# Refining a minibinder against a Cohaesibacter monooxygenase family protein

The surface covered by this binder combined helices, strands and a loop, with aromatic and aliphatic side chains lying among several arginines. It belonged to an antibiotic biosynthesis monooxygenase family protein from uncultured Cohaesibacter sp., and the 64-residue minibinder met it mainly through its first helix.

Target sequence: MKRRMKRARSKTPGRPASRHSVKQNGDKTMYVAMNRFLVKKGFEEAFESIWANRESKLTDMDGFLHFDLLKGDETEDGYVLYASHAIWRDEDSFTGWTKSAQFRESHARVKPTVEYKGRPNLELFTAVEGLSIKNWDA

Starting binder: STEIKIVFQLYELLALMPDLKEKVLSVSKEEAFEIIKKYFSDYNEKELKILKEALYDFIDENQQ

This is the structural model for those sequences.
Amino acid sequence: MKRRMKRARSKTPGRPASRHSVKQNGDKTMYVAMNRFLVKKGFEEAFESIWANRESKLTDMDGFLHFDLLKGDETEDGYVLYASHAIWRDEDSFTGWTKSAQFRESHARVKPTVEYKGRPNLELFTAVEGLSIKNWDA
Amino acid sequence: STEIKIVFQLYELLALMPDLKEKVLSVSKEEAFEIIKKYFSDYNEKELKILKEALYDFIDENQQ
Repeated sequence: MKRRMKRARSKTPGRPASRHSVKQNGDKTMYVAMNRFLVKKGFEEAFESIWANRESKLTDMDGFLHFDLLKGDETEDGYVLYASHAIWRDEDSFTGWTKSAQFRESHARVKPTVEYKGRPNLELFTAVEGLSIKNWDA
Repeated sequence: STEIKIVFQLYELLALMPDLKEKVLSVSKEEAFEIIKKYFSDYNEKELKILKEALYDFIDENQQ
């Protein structure tokens, strides 16, 4: 048996510690998209329902890893900060999403009227190699 | 890339503001750009050129 502990049957293997070994993908960098929204106070439920009602096509996309809608504090002038937070395997995966039919479909029909301050603000990040830490089950 | 970021931001804006989307599709491309530009007042000339091209593509894809 290998030091990889191929324990028959209890759990599908191939996860625990092998992840940090060699290169995980060609670029070795996760790519993060954060889009920030200032939503007028009083429209929080309407805004959140947009996301609940969007068909989640993200799980169909190659390289999609994770998504959260994050809610922040109210600003002094009466808006609530939100951020969508999506993690992609690499920049090419994110770019493929933006050019996909799934992207257009998820952006086609947005129903509830919500009041915003300005436009959404998108920030794009490449994860710094060697500084990503995962502890989801802690 | 700058182009991908601008396209994403434009599409998200129009998806989230259906009255604005309707207005943009109901006027000339030049008027639509002047309206949209107000939401991107922090953009420089290079970014505005990319935005204009992205908007015109959006209009062509959604016209009629």

Structures and binding effects described here were predicted by a model, and none was measured in an experiment. Each trial added mutations to the template, meaning the best design so far, and was compared with it. Mutated residues always belonged to the binder.

## Trial 1: Phe8Tyr

Phe8Tyr left computed binding about the same. In the first helix, either ring rested against target Phe94, Thr98, Phe103 and Leu122. This largely nonpolar patch seemed to tolerate the added hydroxyl without rewarding it, and the template was kept.

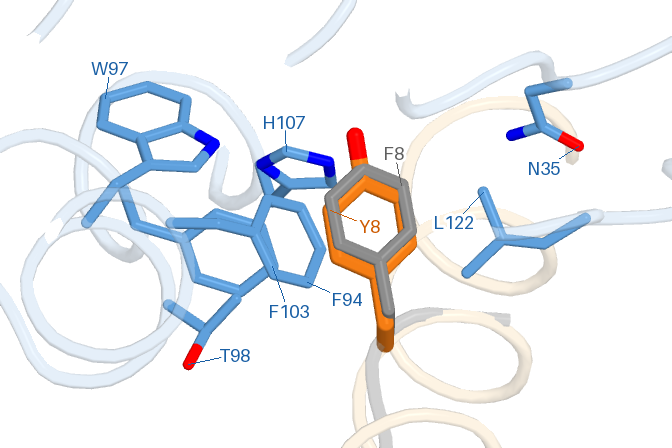
Phe8Tyr near target Phe94, Thr98, Phe103 and Leu122, with the old side chain gray, the new one orange and target residues blue. Here and below, any dashes link polar atoms that lie close in one sampled model; the discussion ignores those that don't recur across predictions.

## Trial 2: Tyr39Ile

With Tyr39Ile in the third helix, computed binding held steady. The tyrosine's backbone had hydrogen-bonded to target Arg119, whereas isoleucine leaned against that residue. One contact may have offset the other, and Tyr39 stayed.

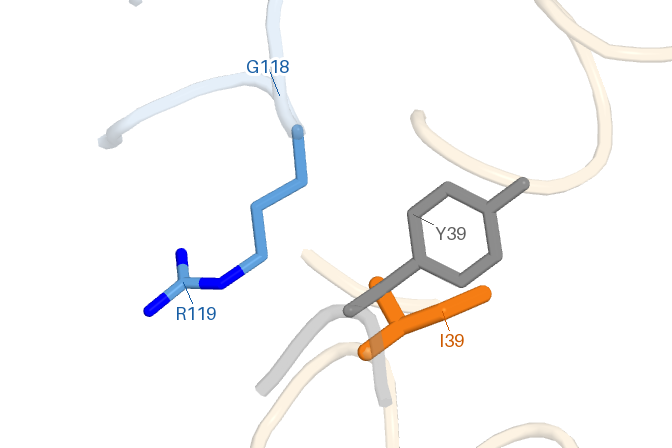
Tyr39Ile beside target Gly118 and Arg119.

## Trial 3: Phe40Asp

Computed binding went down with Phe40Asp. This loop position still touched target Arg119 and gained a salt bridge to it, but binder Asp42 lost its own. The new carboxylate probably just displaced its neighbor as the arginine's partner, at the cost of an aromatic surface. Phe40 was retained.

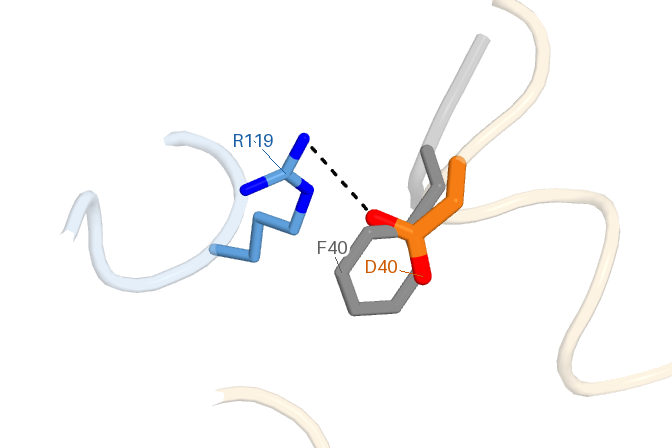
Phe40Asp next to target Arg119.

## Trial 4: Tyr11Trp

Tyr11Trp raised computed binding. From the first helix, tyrosine had reached only target Phe103, while tryptophan also met Arg104 and His107. Its larger ring system likely covered more of this target helix, whose aromatic and guanidinium groups make good partners for an indole. This design became the template.

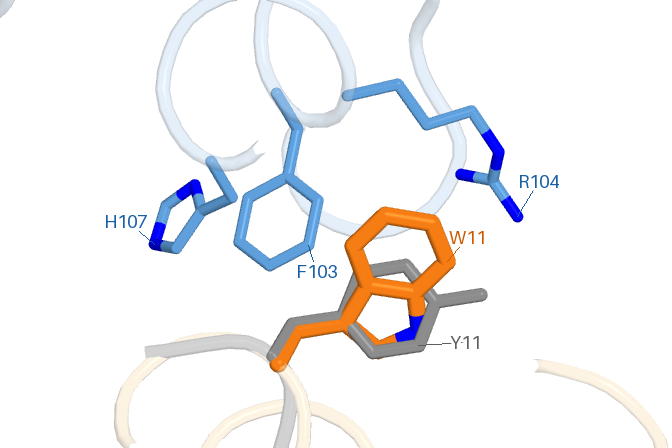
Tyr11Trp with target Phe103, Arg104 and His107.

## Trial 5: Met17Leu

Met17Leu made little difference to computed binding. In the loop after the first helix, both side chains lay against target Tyr116, suggesting that either hydrophobic shape could serve. The template kept methionine.

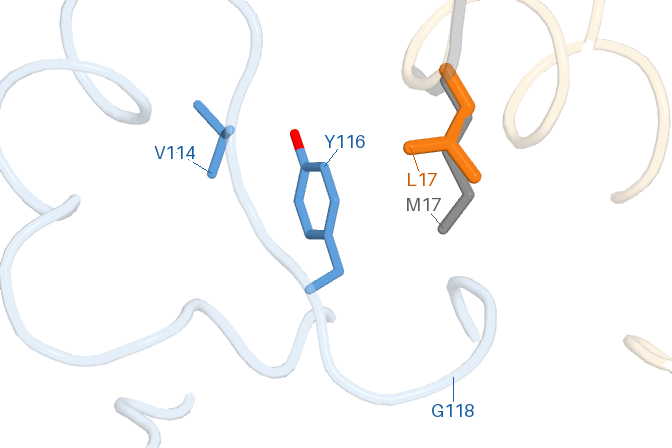
Met17Leu near target Val114, Tyr116 and Gly118.

## Trial 6: Ile4Phe

Ile4Phe lowered computed binding. Early in the first helix, isoleucine had nestled against target Phe94, Thr95 and Thr98; phenylalanine touched Thr95 and Lys99. Farther away, binder Glu12 lost its contact with target Phe37 and its salt bridge to Arg54, and binder Lys21 lost a hydrogen bond to the backbone of target Ala108. The bulky ring may have shifted the helix, and it was not adopted.

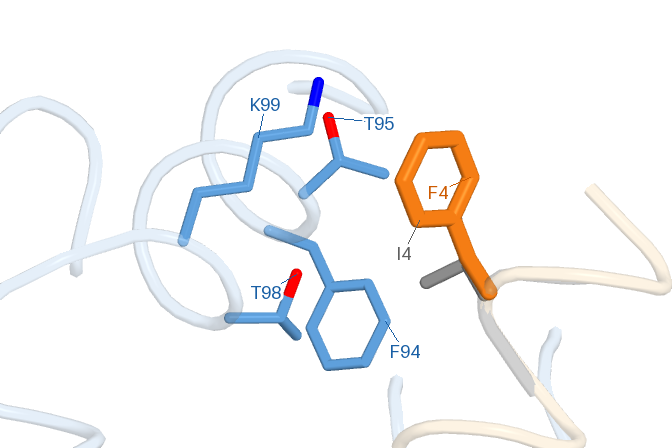
Ile4Phe among target Phe94, Thr95, Thr98 and Lys99.

## Trial 7: Ile4Met and Gln9Tyr

Together, Ile4Met and Gln9Tyr sent computed binding sharply down. Methionine left the isoleucine's patch for target Lys99. Also in the first helix, tyrosine spread over target Arg119, Pro120 and Leu122, hydrogen-bonding to the backbone of Pro120 where glutamine had bonded to that of Leu122.

Binder Lys5 lost its hold on target Leu122 too. Losing both hydrogen bonds to this strand plausibly hurt, though neither mutation could be blamed alone. Both were discarded.

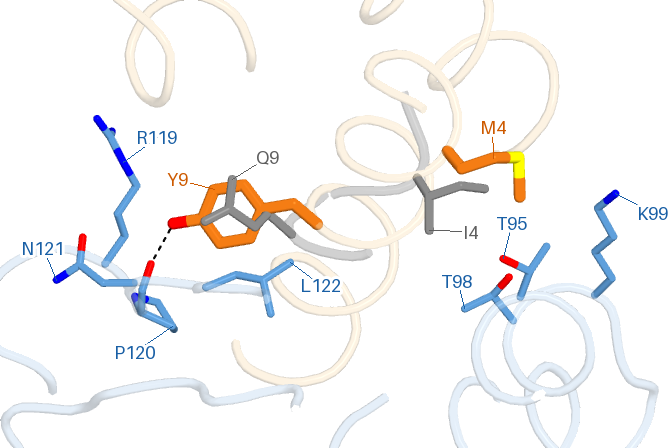
Ile4Met and Gln9Tyr with target Thr95, Lys99, Arg119, Pro120 and Leu122.

## Trial 8: Lys5Met and Glu12Gln

Computed binding fell when Lys5Met and Glu12Gln entered the first helix. Methionine still touched target Leu124 but lacked the amine to hydrogen-bond to the Leu122 backbone. Neutral glutamine gained a hydrogen bond to target Asn35 while giving up one to His107 and the salt bridge to Arg54. Either mutation could have caused the decline, and the template stood.

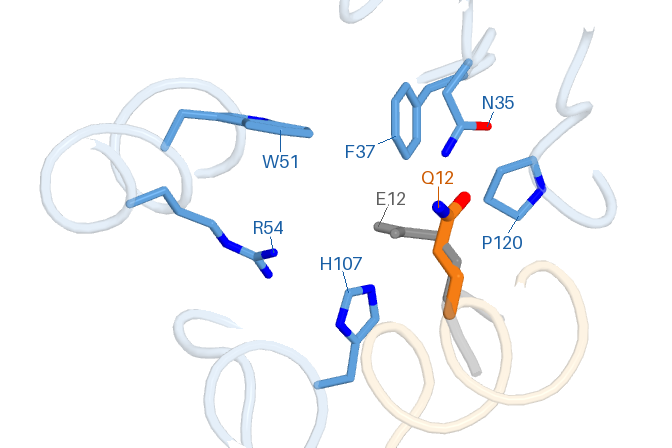
Glu12Gln amid target Asn35, Phe37, Arg54, His107 and Pro120.

## Trial 9: Gln9Arg and Pro18Ala

Pairing Gln9Arg with Pro18Ala reduced computed binding. Arginine formed a salt bridge with target Glu123, but binder positions 9 and 5 both lost their hydrogen bonds to target Leu122. Position 18, at the start of the second helix, only grazed the target near Thr113 before and after. The lost strand contacts seemed the likelier cause, although the mutations were not separated. Neither was kept.

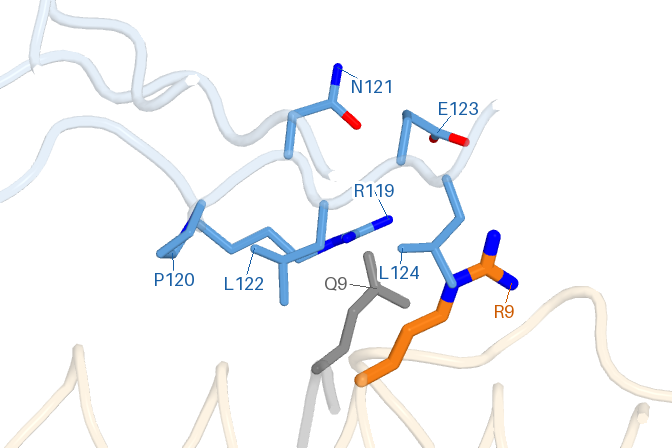
Gln9Arg alongside target Pro120, Leu122, Glu123 and Leu124.

## Trial 10: Tyr39Leu

After Tyr39Leu, computed binding was essentially unchanged. The hydrogen bond to target Arg119 survived, as it came from the binder's backbone, while the first helix gained some contacts and lost others. As with isoleucine, the ring appeared dispensable, but the template remained as it was.

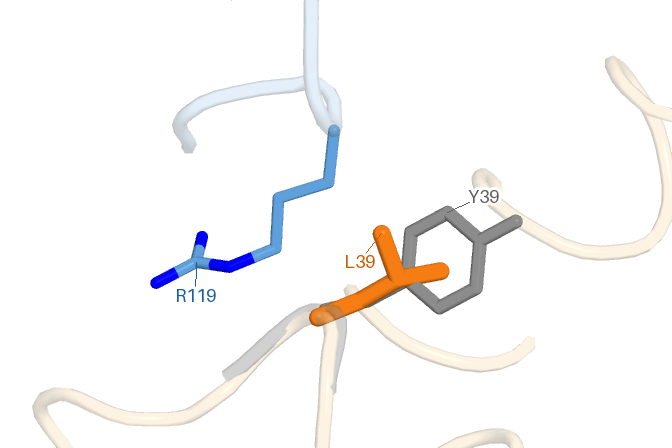
Tyr39Leu beside target Arg119.

## Trial 11: Phe8Tyr and Met17Arg

Computed binding went up with Phe8Tyr and Met17Arg. Tyrosine kept the phenylalanine's partners. Arginine lay against target Tyr116, as methionine had, and added a hydrogen bond to the backbone of target Gly118.

Since Phe8Tyr alone had been neutral on an earlier template, arginine, with its long stem and polar tip, was the likelier contributor, although a joint effect remained possible. Both mutations were carried forward.

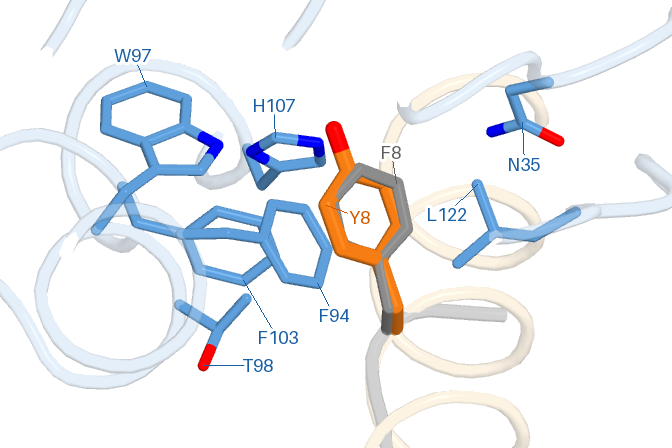
Phe8Tyr surrounded by target Phe94, Thr98, Phe103, His107 and Leu122.

## Trial 12: Leu13Trp

Leu13Trp brought computed binding down. This first-helix position touched target Arg119 and Pro120 with either side chain. However, binder Glu12 lost contact with target Phe37 and Pro120, and binder Arg17 lost its hydrogen bond to target Gly118. The indole perhaps crowded its neighbors, outweighing contacts gained by binder Lys5 and Gln9. Leucine stayed.

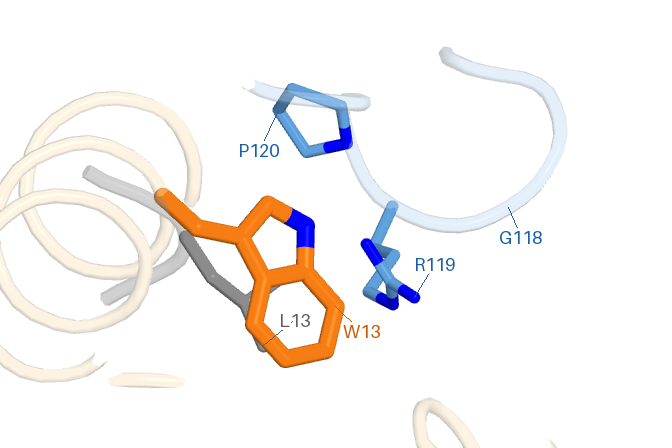
Leu13Trp near target Gly118, Arg119 and Pro120.

## Trial 13: Glu12Arg

The charge reversal Glu12Arg decreased computed binding. Arginine preserved the contacts with target His107 and Pro120 but lost Phe37 and the salt bridge to Arg54. A positive charge probably suited the surroundings of that target arginine poorly, and the template retained glutamate.

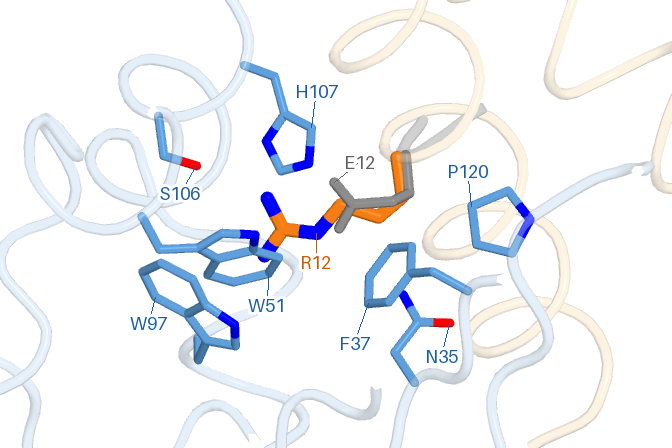
Glu12Arg with target Asn35, Phe37, His107 and Pro120.

## Trial 14: Trp11Asn

Computed binding dropped steeply with Trp11Asn. In this template tryptophan covered target Phe103 and Arg104, while the small, polar asparagine reached only Phe103. Binder Ile4, Glu12 and Arg17 also lost contacts, suggesting that the large ring helped seat the whole helix. Trp11 was kept.

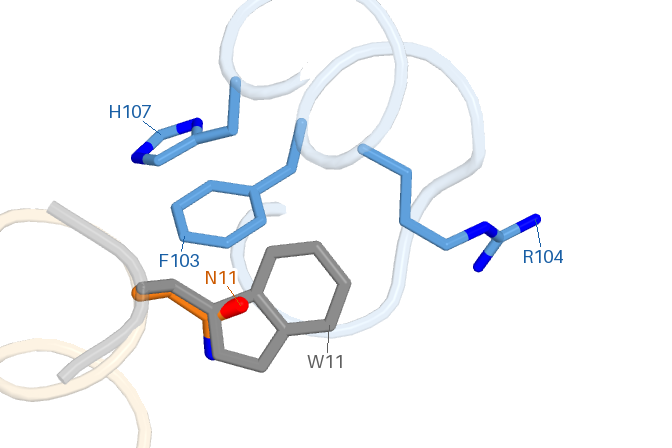
Trp11Asn facing target Phe103, Arg104 and His107.

## Trial 15: Lys21Trp

With Lys21Trp in the second helix, computed binding rose. Lysine had hydrogen-bonded to the backbone of target Ala108; tryptophan instead lay against Ala108 and Arg109. Binder Tyr8 also reached target His107, binder Glu12 hydrogen-bonded to target Asn35, and binder Ala15 made a backbone-to-backbone hydrogen bond with target Val110. The broad ring may have settled this target loop against the binder. The mutation joined the template.

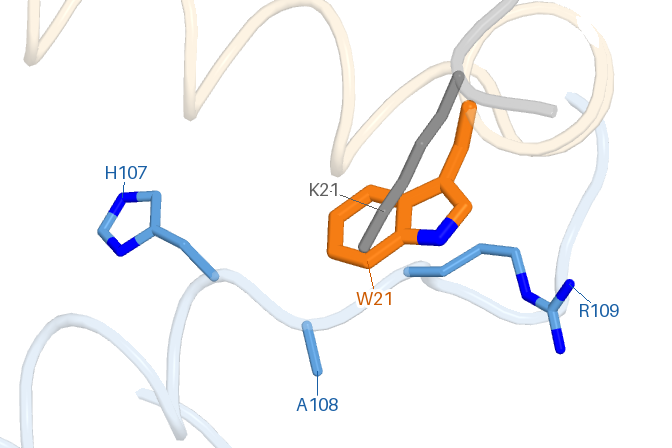
Lys21Trp beside target His107, Ala108 and Arg109.

## Trial 16: Trp21Asp

Trp21Asp pushed computed binding down. Aspartate gave up target Ala108 and Arg109 and found no lasting partner, despite the arginine's opposite charge. The contacts newly gained by binder Tyr8 and Glu12 also vanished. Covering the loop seemed more useful than offering it a short acid, and Trp21 remained.

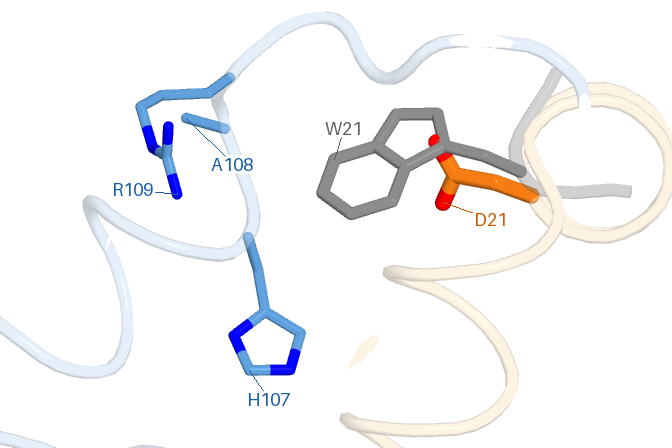
Trp21Asp beside target His107, Ala108 and Arg109.

## The resulting design

The best design came from trial 15 and carried Phe8Tyr, Tyr11Trp, Met17Arg and Lys21Trp. Its computed binding was far above that of the starting binder, and its interface was predicted with confidence.

Final binder: STEIKIVYQLWELLALRPDLWEKVLSVSKEEAFEIIKKYFSDYNEKELKILKEALYDFIDENQQ

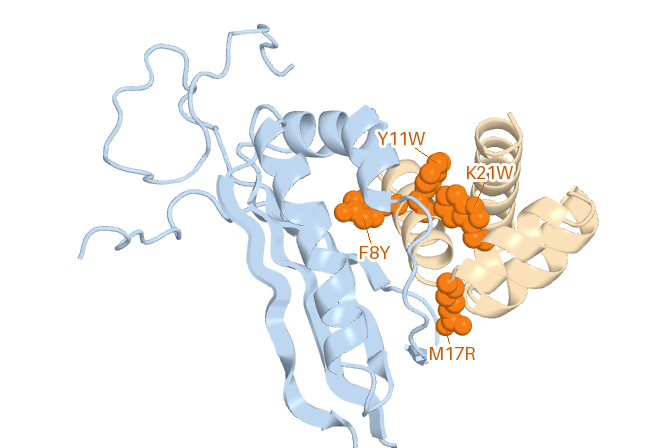
The whole final complex, with the target pale blue, the binder pale orange and side chains that differ from the start as orange spheres.

## What this target wants from a binder

The predictions favored tryptophan at binder position 11, against target Phe103 and Arg104, and at 21, against target Ala108 and Arg109. They accepted phenylalanine or tyrosine at 8 and, alongside Tyr8, favored arginine at 17, where it could touch target Tyr116 and hydrogen-bond to Gly118. Position 39 tolerated aliphatic replacements.

The favored designs also preserved the binder's original anchors: Ile4 against target Thr95 and Thr98, Lys5 and Gln9 hydrogen-bonding to the backbone of target Leu122, acidic Glu12 paired with target Arg54, and Phe40 and Asp42 around target Arg119.

The predictions argued against bulky aromatics at binder positions 4 and 13, small polar residues at 11 and 21, a positive charge at 12 and a competing acid at 40. New salt bridges did not raise computed binding when established contacts were lost along the way.